How does a small helical protein grip a surface where greasy side chains lie among polar groups and loop backbone? It has to cover the nonpolar parts without stranding hydrogen-bonding groups that would otherwise face water. That is the problem posed by our target, a DUF3850 domain-containing protein from Gammaproteobacteria.

The target sequence, which may be one domain of the protein: MKKHHLKTDPQVFQQSLAGLKPFEIRLNDRDFAVGDILVLQETTTTGFRIQEGAPLEYTGSELVTEITSIVSGYGLSDGWVVMGVKPA

The starting design, a 90-residue minibinder: MKVEEALKFVEEKRPEVAELLKGMSEKSLKKFAELMEEDEEKYGEAMERFADEYLIVNLLVIAMDPNISEKDKEIAKKAVKILQKHIEDQ

Folding the sequences together gives this model.
Amino acid sequence: MKKHHLKTDPQVFQQSLAGLKPFEIRLNDRDFAVGDILVLQETTTTGFRIQEGAPLEYTGSELVTEITSIVSGYGLSDGWVVMGVKPA
Amino acid sequence: MKVEEALKFVEEKRPEVAELLKGMSEKSLKKFAELMEEDEEKYGEAMERFADEYLIVNLLVIAMDPNISEKDKEIAKKAVKILQKHIEDQ
């Protein structure tokens, strides 16, 4: 079991916290596996703004989830996965 | 929701994807519309905001379903590929 920390845009984080987004679509650059933990870390602004030069800052809010399924292929770009998640 | 309502939702968001999905059988389109109805009921405005991601998830369900024809699975895979490009480009 591994823990993975993921920066999460504030609007996305709030939807995940409310149970309204029970999946993650991510580049699998860290060997995600079923049973691993995803710790979603709310940022103060979007990843797009951060790419444009806004500072990376976290609100301090986190949501701990467990990977229940991983799908690759089926039209997804190489290296990308869709993960089902549940609250941990 | 009805098949026509689900296709209209897709058309408003991604007309190219809607055109692909129209080529699916009625059986596959009914399954897609049922998945979209479940998302609308559970997630409401979140489905609207993250439409590309919800569509990808629902089309993966179709592409992985052993009861769906290979033709319709290929349509679903093509749709997933197009939708993901929009996510990567953002």
């Amino acid at each position: 079991m591994k823990k993975h920390h993921l920066k999460t845009d504030p609007q996305v984080f709030q939807q995940s916290l409310a149970g309204l987004k029970p999946f993650e679509i991510r580049l699998n650059d860290r060997d995600f596996a079923v049973g691993d933990i995803l710790v979603l870390q709310e940022t103060t602004t979007t990843g797009f703004r951060i790419q444009e030069g806004a500072p990376l800052e976290y609100t301090g809010s986190e949501l701990v989830t467990e990977i229940t399924s991983i799908v690759s292929g089926y039209g997804l770009s190489d290296g990308w996965v869709v993960m089902g998640v549940k609250p941990a | 929701m009805k098949v026509e309502e689900a296709l209209k939702f897709v058309e408003e968001k991604r007309p190219e994807v809607a055109e692909l999905l129209k080529g699916m059988s009625e059986k596959s389109l009914k399954k897609f519309a049922e998945l979209m109805e479940e998302d609308e009921e559970k997630y409401g405005e979140a489905m609207e905001r993250f439409a590309d991601e919800y569509l990808i998830v629902n089309l993966l369900v179709i592409a992985m379903d052993p009861n769906i024809s290979e033709k319709d699975k290929e349509i679903a895979k093509k749709a997933v590929k197009i939708l993901q490009k929009h996510i990567e480009d953002q």

Every structure here is predicted, and every verdict on binding comes from scoring those models, not from an experiment. Each trial alters the parent sequence, meaning the best design so far.

## Trial 1: K42→E and A46→L

Binder K42 only grazes target L20, while binder A46 lies at the fringe of target Q15 and L20. Changing both is predicted to be harmful, so the parent stays. The new leucine does rest against Q15 and L20, and the glutamate remains peripheral. Either the added bulk or the reversed charge could be responsible.

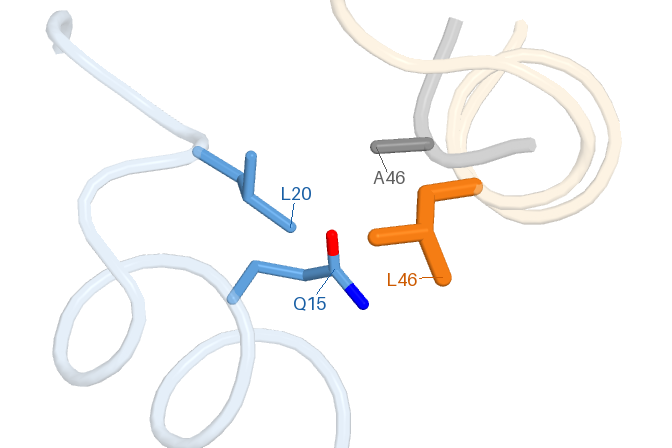
A46→L beside target Q15 and L20, with the old side chain gray, the new one orange and target residues blue. Throughout, dashed lines are the polar contacts of just the one model drawn; the text follows the consensus of the predictions, so the two can differ.

## Trial 2: Q84→N

In the binder's sixth helix, Q84 lies against target L76, S77 and W80 and hydrogen-bonds to S77, including its backbone. With asparagine, predicted binding is greatly improved, and the change enters the parent sequence.

N84 keeps the backbone bond and still touches L76 and W80. Binder I87 now reaches target W80, and binder F50 meets target Q11. An amide shorter by one carbon probably lets the helix settle more comfortably against this loop.

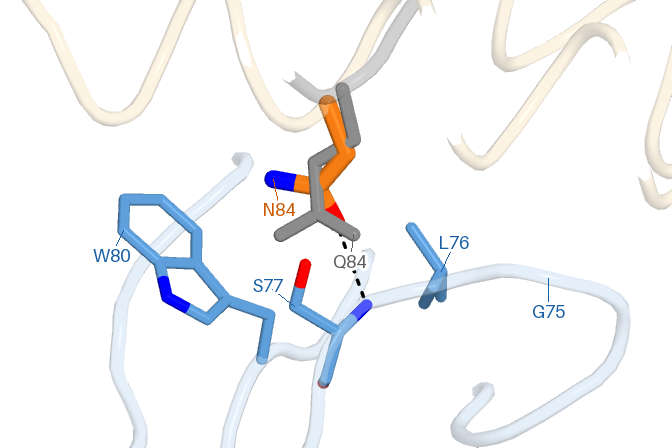
Q84→N among target G75, L76, S77 and W80.

## Trial 3: A63→I

Binder A63, in the fifth helix, sets its methyl group against target Y74. Isoleucine is inferior by the score and is dropped. It still touches Y74, but binder L60 trades target L76 for V71, and binder F50 leaves target Q11. The branched side chain may be nudging its neighbors out of place.

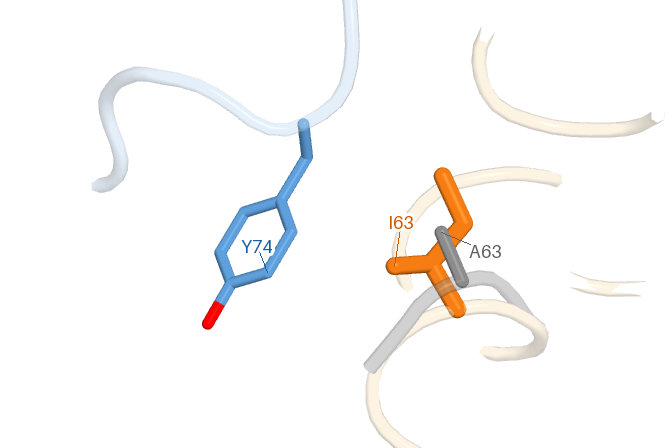
A63→I next to target Y74.

## Trial 4: Y54→F

On the same helix, Y54 leans on target F23 and hydrogen-bonds to the backbone of target L20. Removing its hydroxyl is predicted to be helpful, and F54 is carried forward.

The ring stays on F23 without the bond. Binder F50 exchanges target Q11 for K21, and binder L60 regains target V71. Perhaps the hydrogen bond did not repay the cost of taking a hydroxyl out of water, or it held the ring in an awkward position.

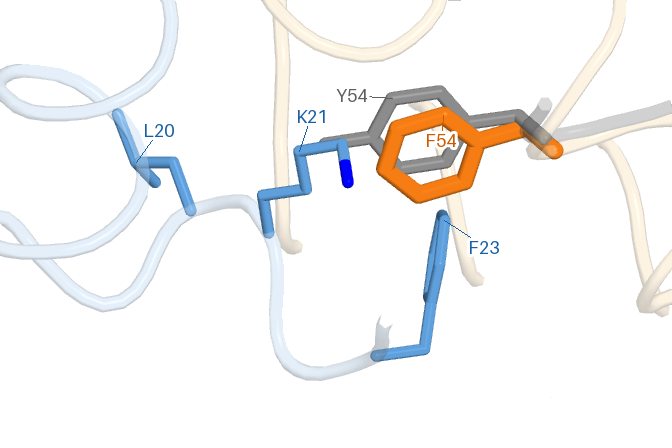
Y54→F with target L20, K21 and F23.

## Trial 5: R49→N and E53→F

Binder R49 brushes target Q11 and Q15. Binder E53 forms a salt bridge with target K21 and lies across F23 and I25. Predicted binding is sharply reduced, and both changes are discarded.

F53 touches the same three residues without pairing charges, while N49 only skims Q15. A bulky ring may fit poorly here, or asparagine may be too short to be useful, but this trial cannot separate the two.

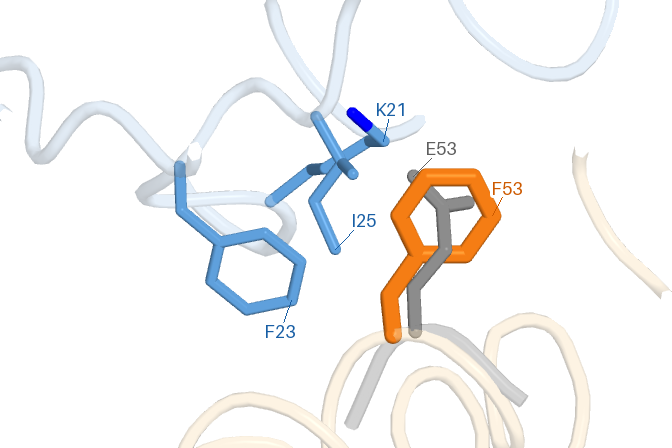
E53→F near target K21, F23 and I25.

## Trial 6: N84→K and Q90→H

Binder N84 sits against target L76 and W80 and bonds to the S77 backbone, whereas the binder's terminal Q90 hardly reaches target Q51. The pair is far inferior by the score and is not kept. No reliable bound arrangement emerges, so there are no new contacts to interpret. A long, charged lysine replacing a compact amide is the likelier culprit.

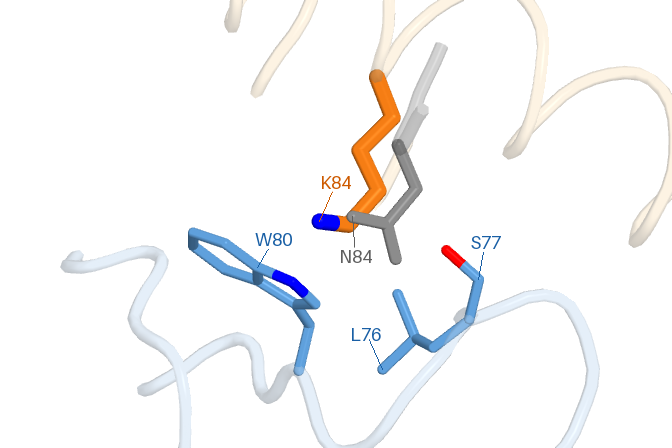
N84→K with target L76, S77 and W80.

## Trial 7: A46→I and N84→H

In the parent, A46 now rests on target L20, and N84 holds its place by target L76, S77 and W80. Together the changes are predicted to be very harmful, and the parent stands.

H84 retains the backbone bond, but I46 meets target G19 instead of L20. Binder Y43 also loses target L20, and binder F50 loses target V12. One or both larger residues may be shifting the binder on the site.

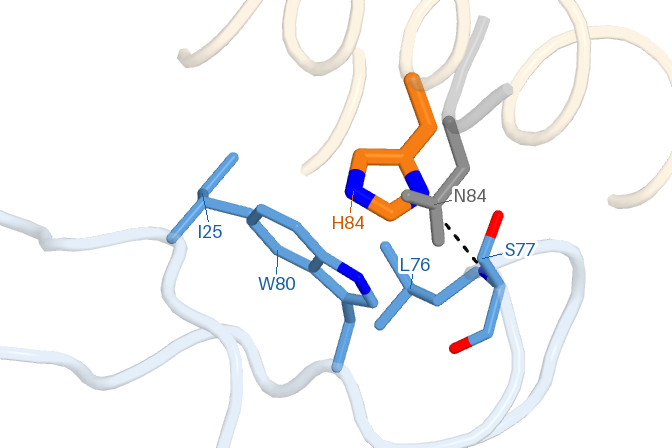
N84→H amid target I25, L76, S77 and W80.

## Trial 8: E88→P

Near the end of the binder's sixth helix, E88 hydrogen-bonds to target S77 and touches W80. Predicted binding is essentially unchanged with proline, so E88 stays.

Proline makes little contact, but its neighbors appear to compensate. Binder N84 adds a bond to target S77, binder D89 meets target W80, and the backbone of binder Q90 bonds to target K7. So near the terminus, a helix breaker probably has little to disrupt.

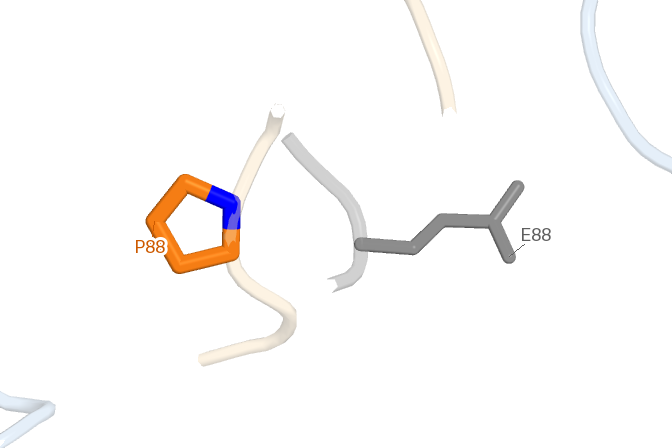
E88→P, with the old binder laid onto the new pose and no target residue close enough to draw.

## Trial 9: E88→Q

This change removes the charge from the same glutamate, the partner of target S77 and W80. It is predicted to be harmless but brings no gain, and is not adopted. Glutamine preserves both contacts, and binder N84 again adds a bond to S77. The negative charge seems dispensable.

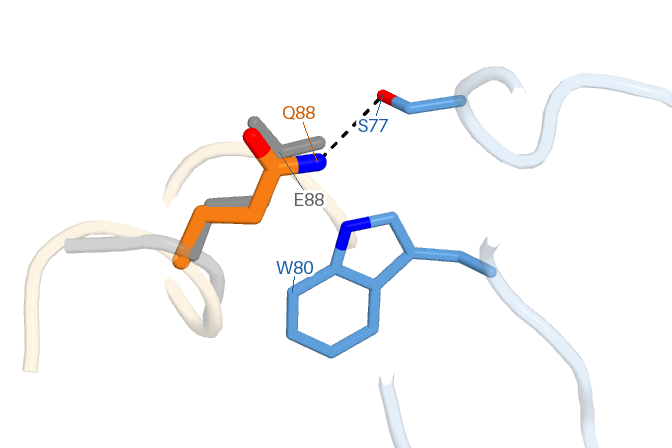
E88→Q alongside target S77 and W80.

## Trial 10: R49→Y and V57→I

R49, in the binder's fourth helix, has only glancing contact with target Q11 and Q15. V57, in the fifth, touches target F23. The combination is superior by the score and becomes the parent sequence.

Y49 lies against Q11 and hydrogen-bonds to it, while I57 spans target F23 and V82. Binder F50 gains target F23 and binder I87 gains target I25, although the salt bridge from binder E53 to target K21 disappears. Fuller coverage of the nonpolar strands plausibly helps, but neither change can claim the credit alone.

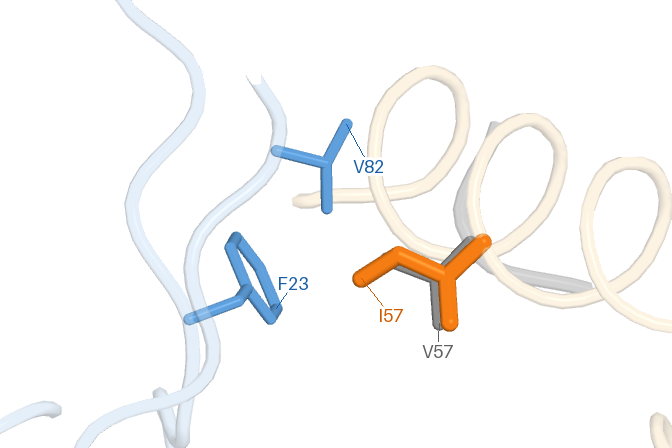
V57→I with target F23 and V82.

## Trial 11: Y43→V

From the binder's third helix, Y43 covers target L20 and P22. With valine, predicted binding is reduced, so tyrosine remains. V43 touches L20 but no longer reaches P22. Aromatic rings often pair well with proline, and losing that contact is the likely cost.

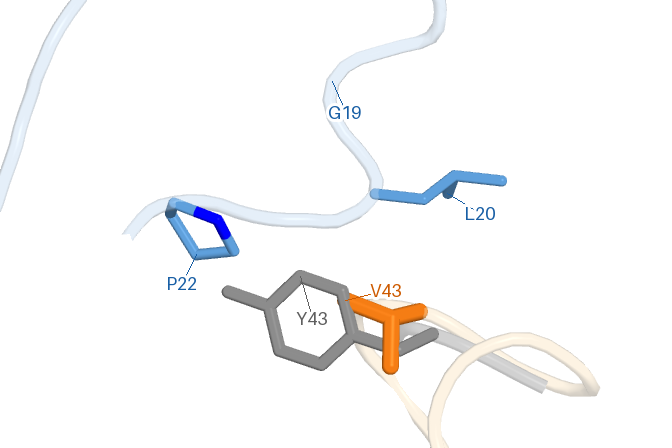
Y43→V by target G19, L20 and P22.

## Trial 12: V80→L and I87→L

Both positions belong to the binder's sixth helix, with V80 on target G75 and L76, and I87 on target I25 and W80. The variant is about level by the score, and the parent is retained. Each leucine keeps its predecessor's partners while other contacts rearrange, suggesting some freedom in the shape of these aliphatic side chains.

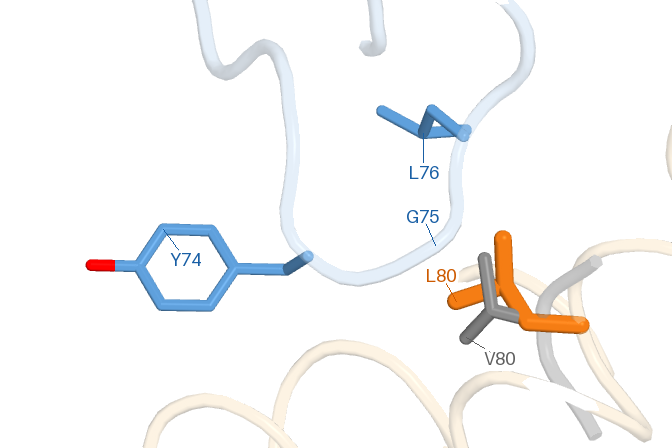
V80→L beside target Y74, G75 and L76.

## Trial 13: K81→L

Binder K81 scarcely reaches target G75. Leucine leaves predicted binding about unchanged and is not carried forward. It touches target S77, and its backbone hydrogen-bonds to that of G75. The contacts do not explain why these additions bring no benefit.

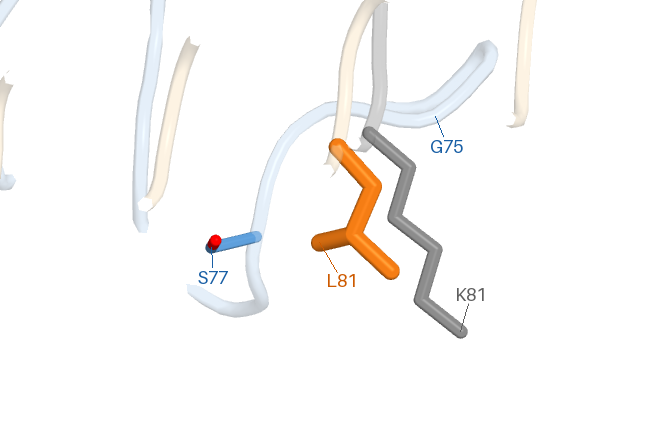
K81→L near target G75 and S77.

## Trial 14: Y49→M

Binder Y49 both touches and hydrogen-bonds to target Q11. Methionine is predicted to be harmless, though no better, so the parent keeps tyrosine. M49 spreads across target Q11, V12 and Q15, and that broader contact may offset the missing bond.

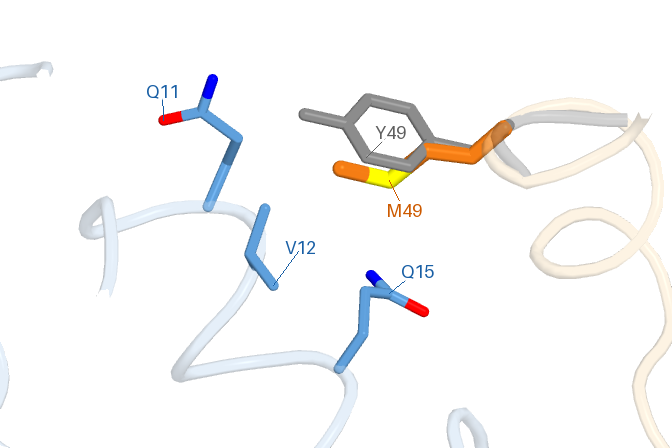
Y49→M with target Q11, V12 and Q15.

## Trial 15: A46→Q and E88→Y

Binder A46 contacts target L20, while binder E88 engages target S77 and W80. Predicted binding is greatly reduced, and the pair is rejected.

Q46 stays on L20, but Y88 loses the S77 bond and only grazes target F48 and W80. Proline gave up that bond without penalty, so suspicion falls instead on extra bulk at either position.

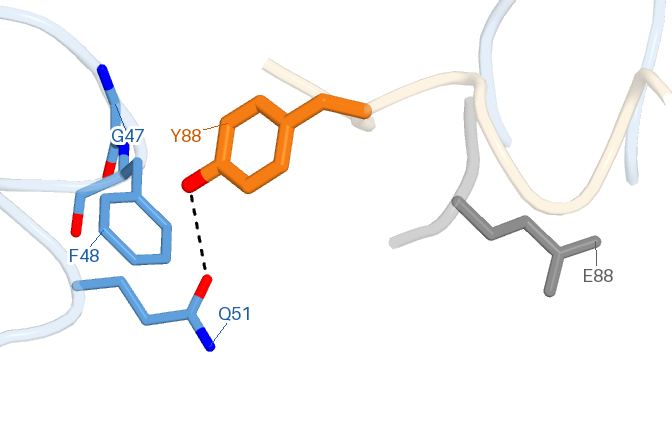
E88→Y with target G47, F48 and Q51, the old binder laid onto the new pose.

## Trial 16: N84→W

Here the largest side chain replaces binder N84, which touches target L76 and W80 and bonds to the S77 backbone. The change is predicted to be strongly harmful and is set aside.

W84 reaches target I25, L76, S77 and W80 and bonds to S77, but the backbone bond is gone. Binder I56 and I87 both lose target I25, and I87 also loses target W80. The ring apparently wins its contacts by displacing its neighbors.

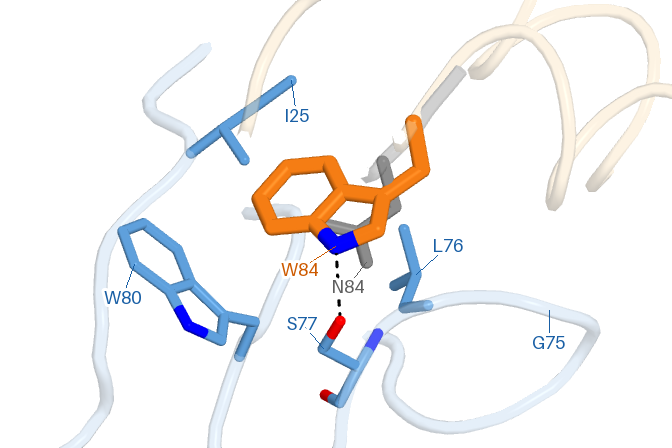
N84→W among target I25, G75, L76, S77 and W80.

## What this target wants

The best design overall comes from trial 10 and carries Q84→N, Y54→F, R49→Y and V57→I. It is far superior to the start by the score, and its interface is predicted with confidence.

Its sequence: MKVEEALKFVEEKRPEVAELLKGMSEKSLKKFAELMEEDEEKYGEAMEYFADEFLIINLLVIAMDPNISEKDKEIAKKAVKILNKHIEDQ

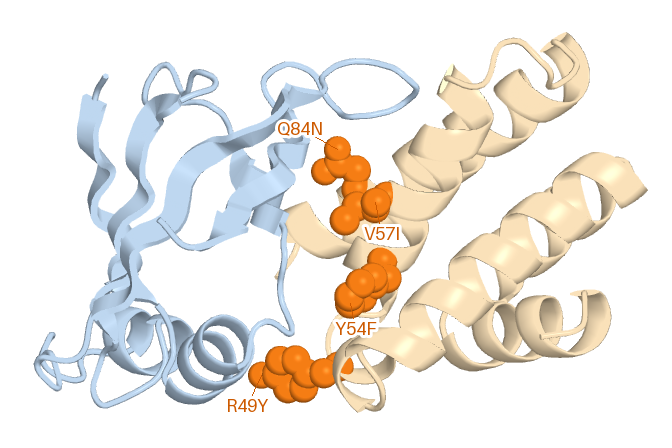
The whole final complex, with the target pale blue, the binder pale orange and side chains that differ from the start as orange spheres.

The predictions favor a nonpolar center, with binder F50, F54, I56, I57, L60 and M64 covering the target's strand residues F23, I25, V71 and V82. Phenylalanine is preferred to tyrosine at binder position 54. Toward one edge, binder position 43 does better with a ring that reaches target P22, while position 49 accepts tyrosine or methionine against target Q11.

At the target loop from Y74 to S77, the models favor a close fit. The clearest preference is for asparagine at binder position 84, bonded to the S77 backbone and flanked by aliphatic residues at binder positions 80 and 87. Binder position 81 tolerates leucine, and 88 tolerates glutamine or proline.

The predictions argue against larger residues at binder position 84 and against isoleucine at 63. Alanine also looks safest at 46, though its replacements were never tested alone. An extra contact or hydrogen bond seems worth having only when the surrounding side chains can still sit well.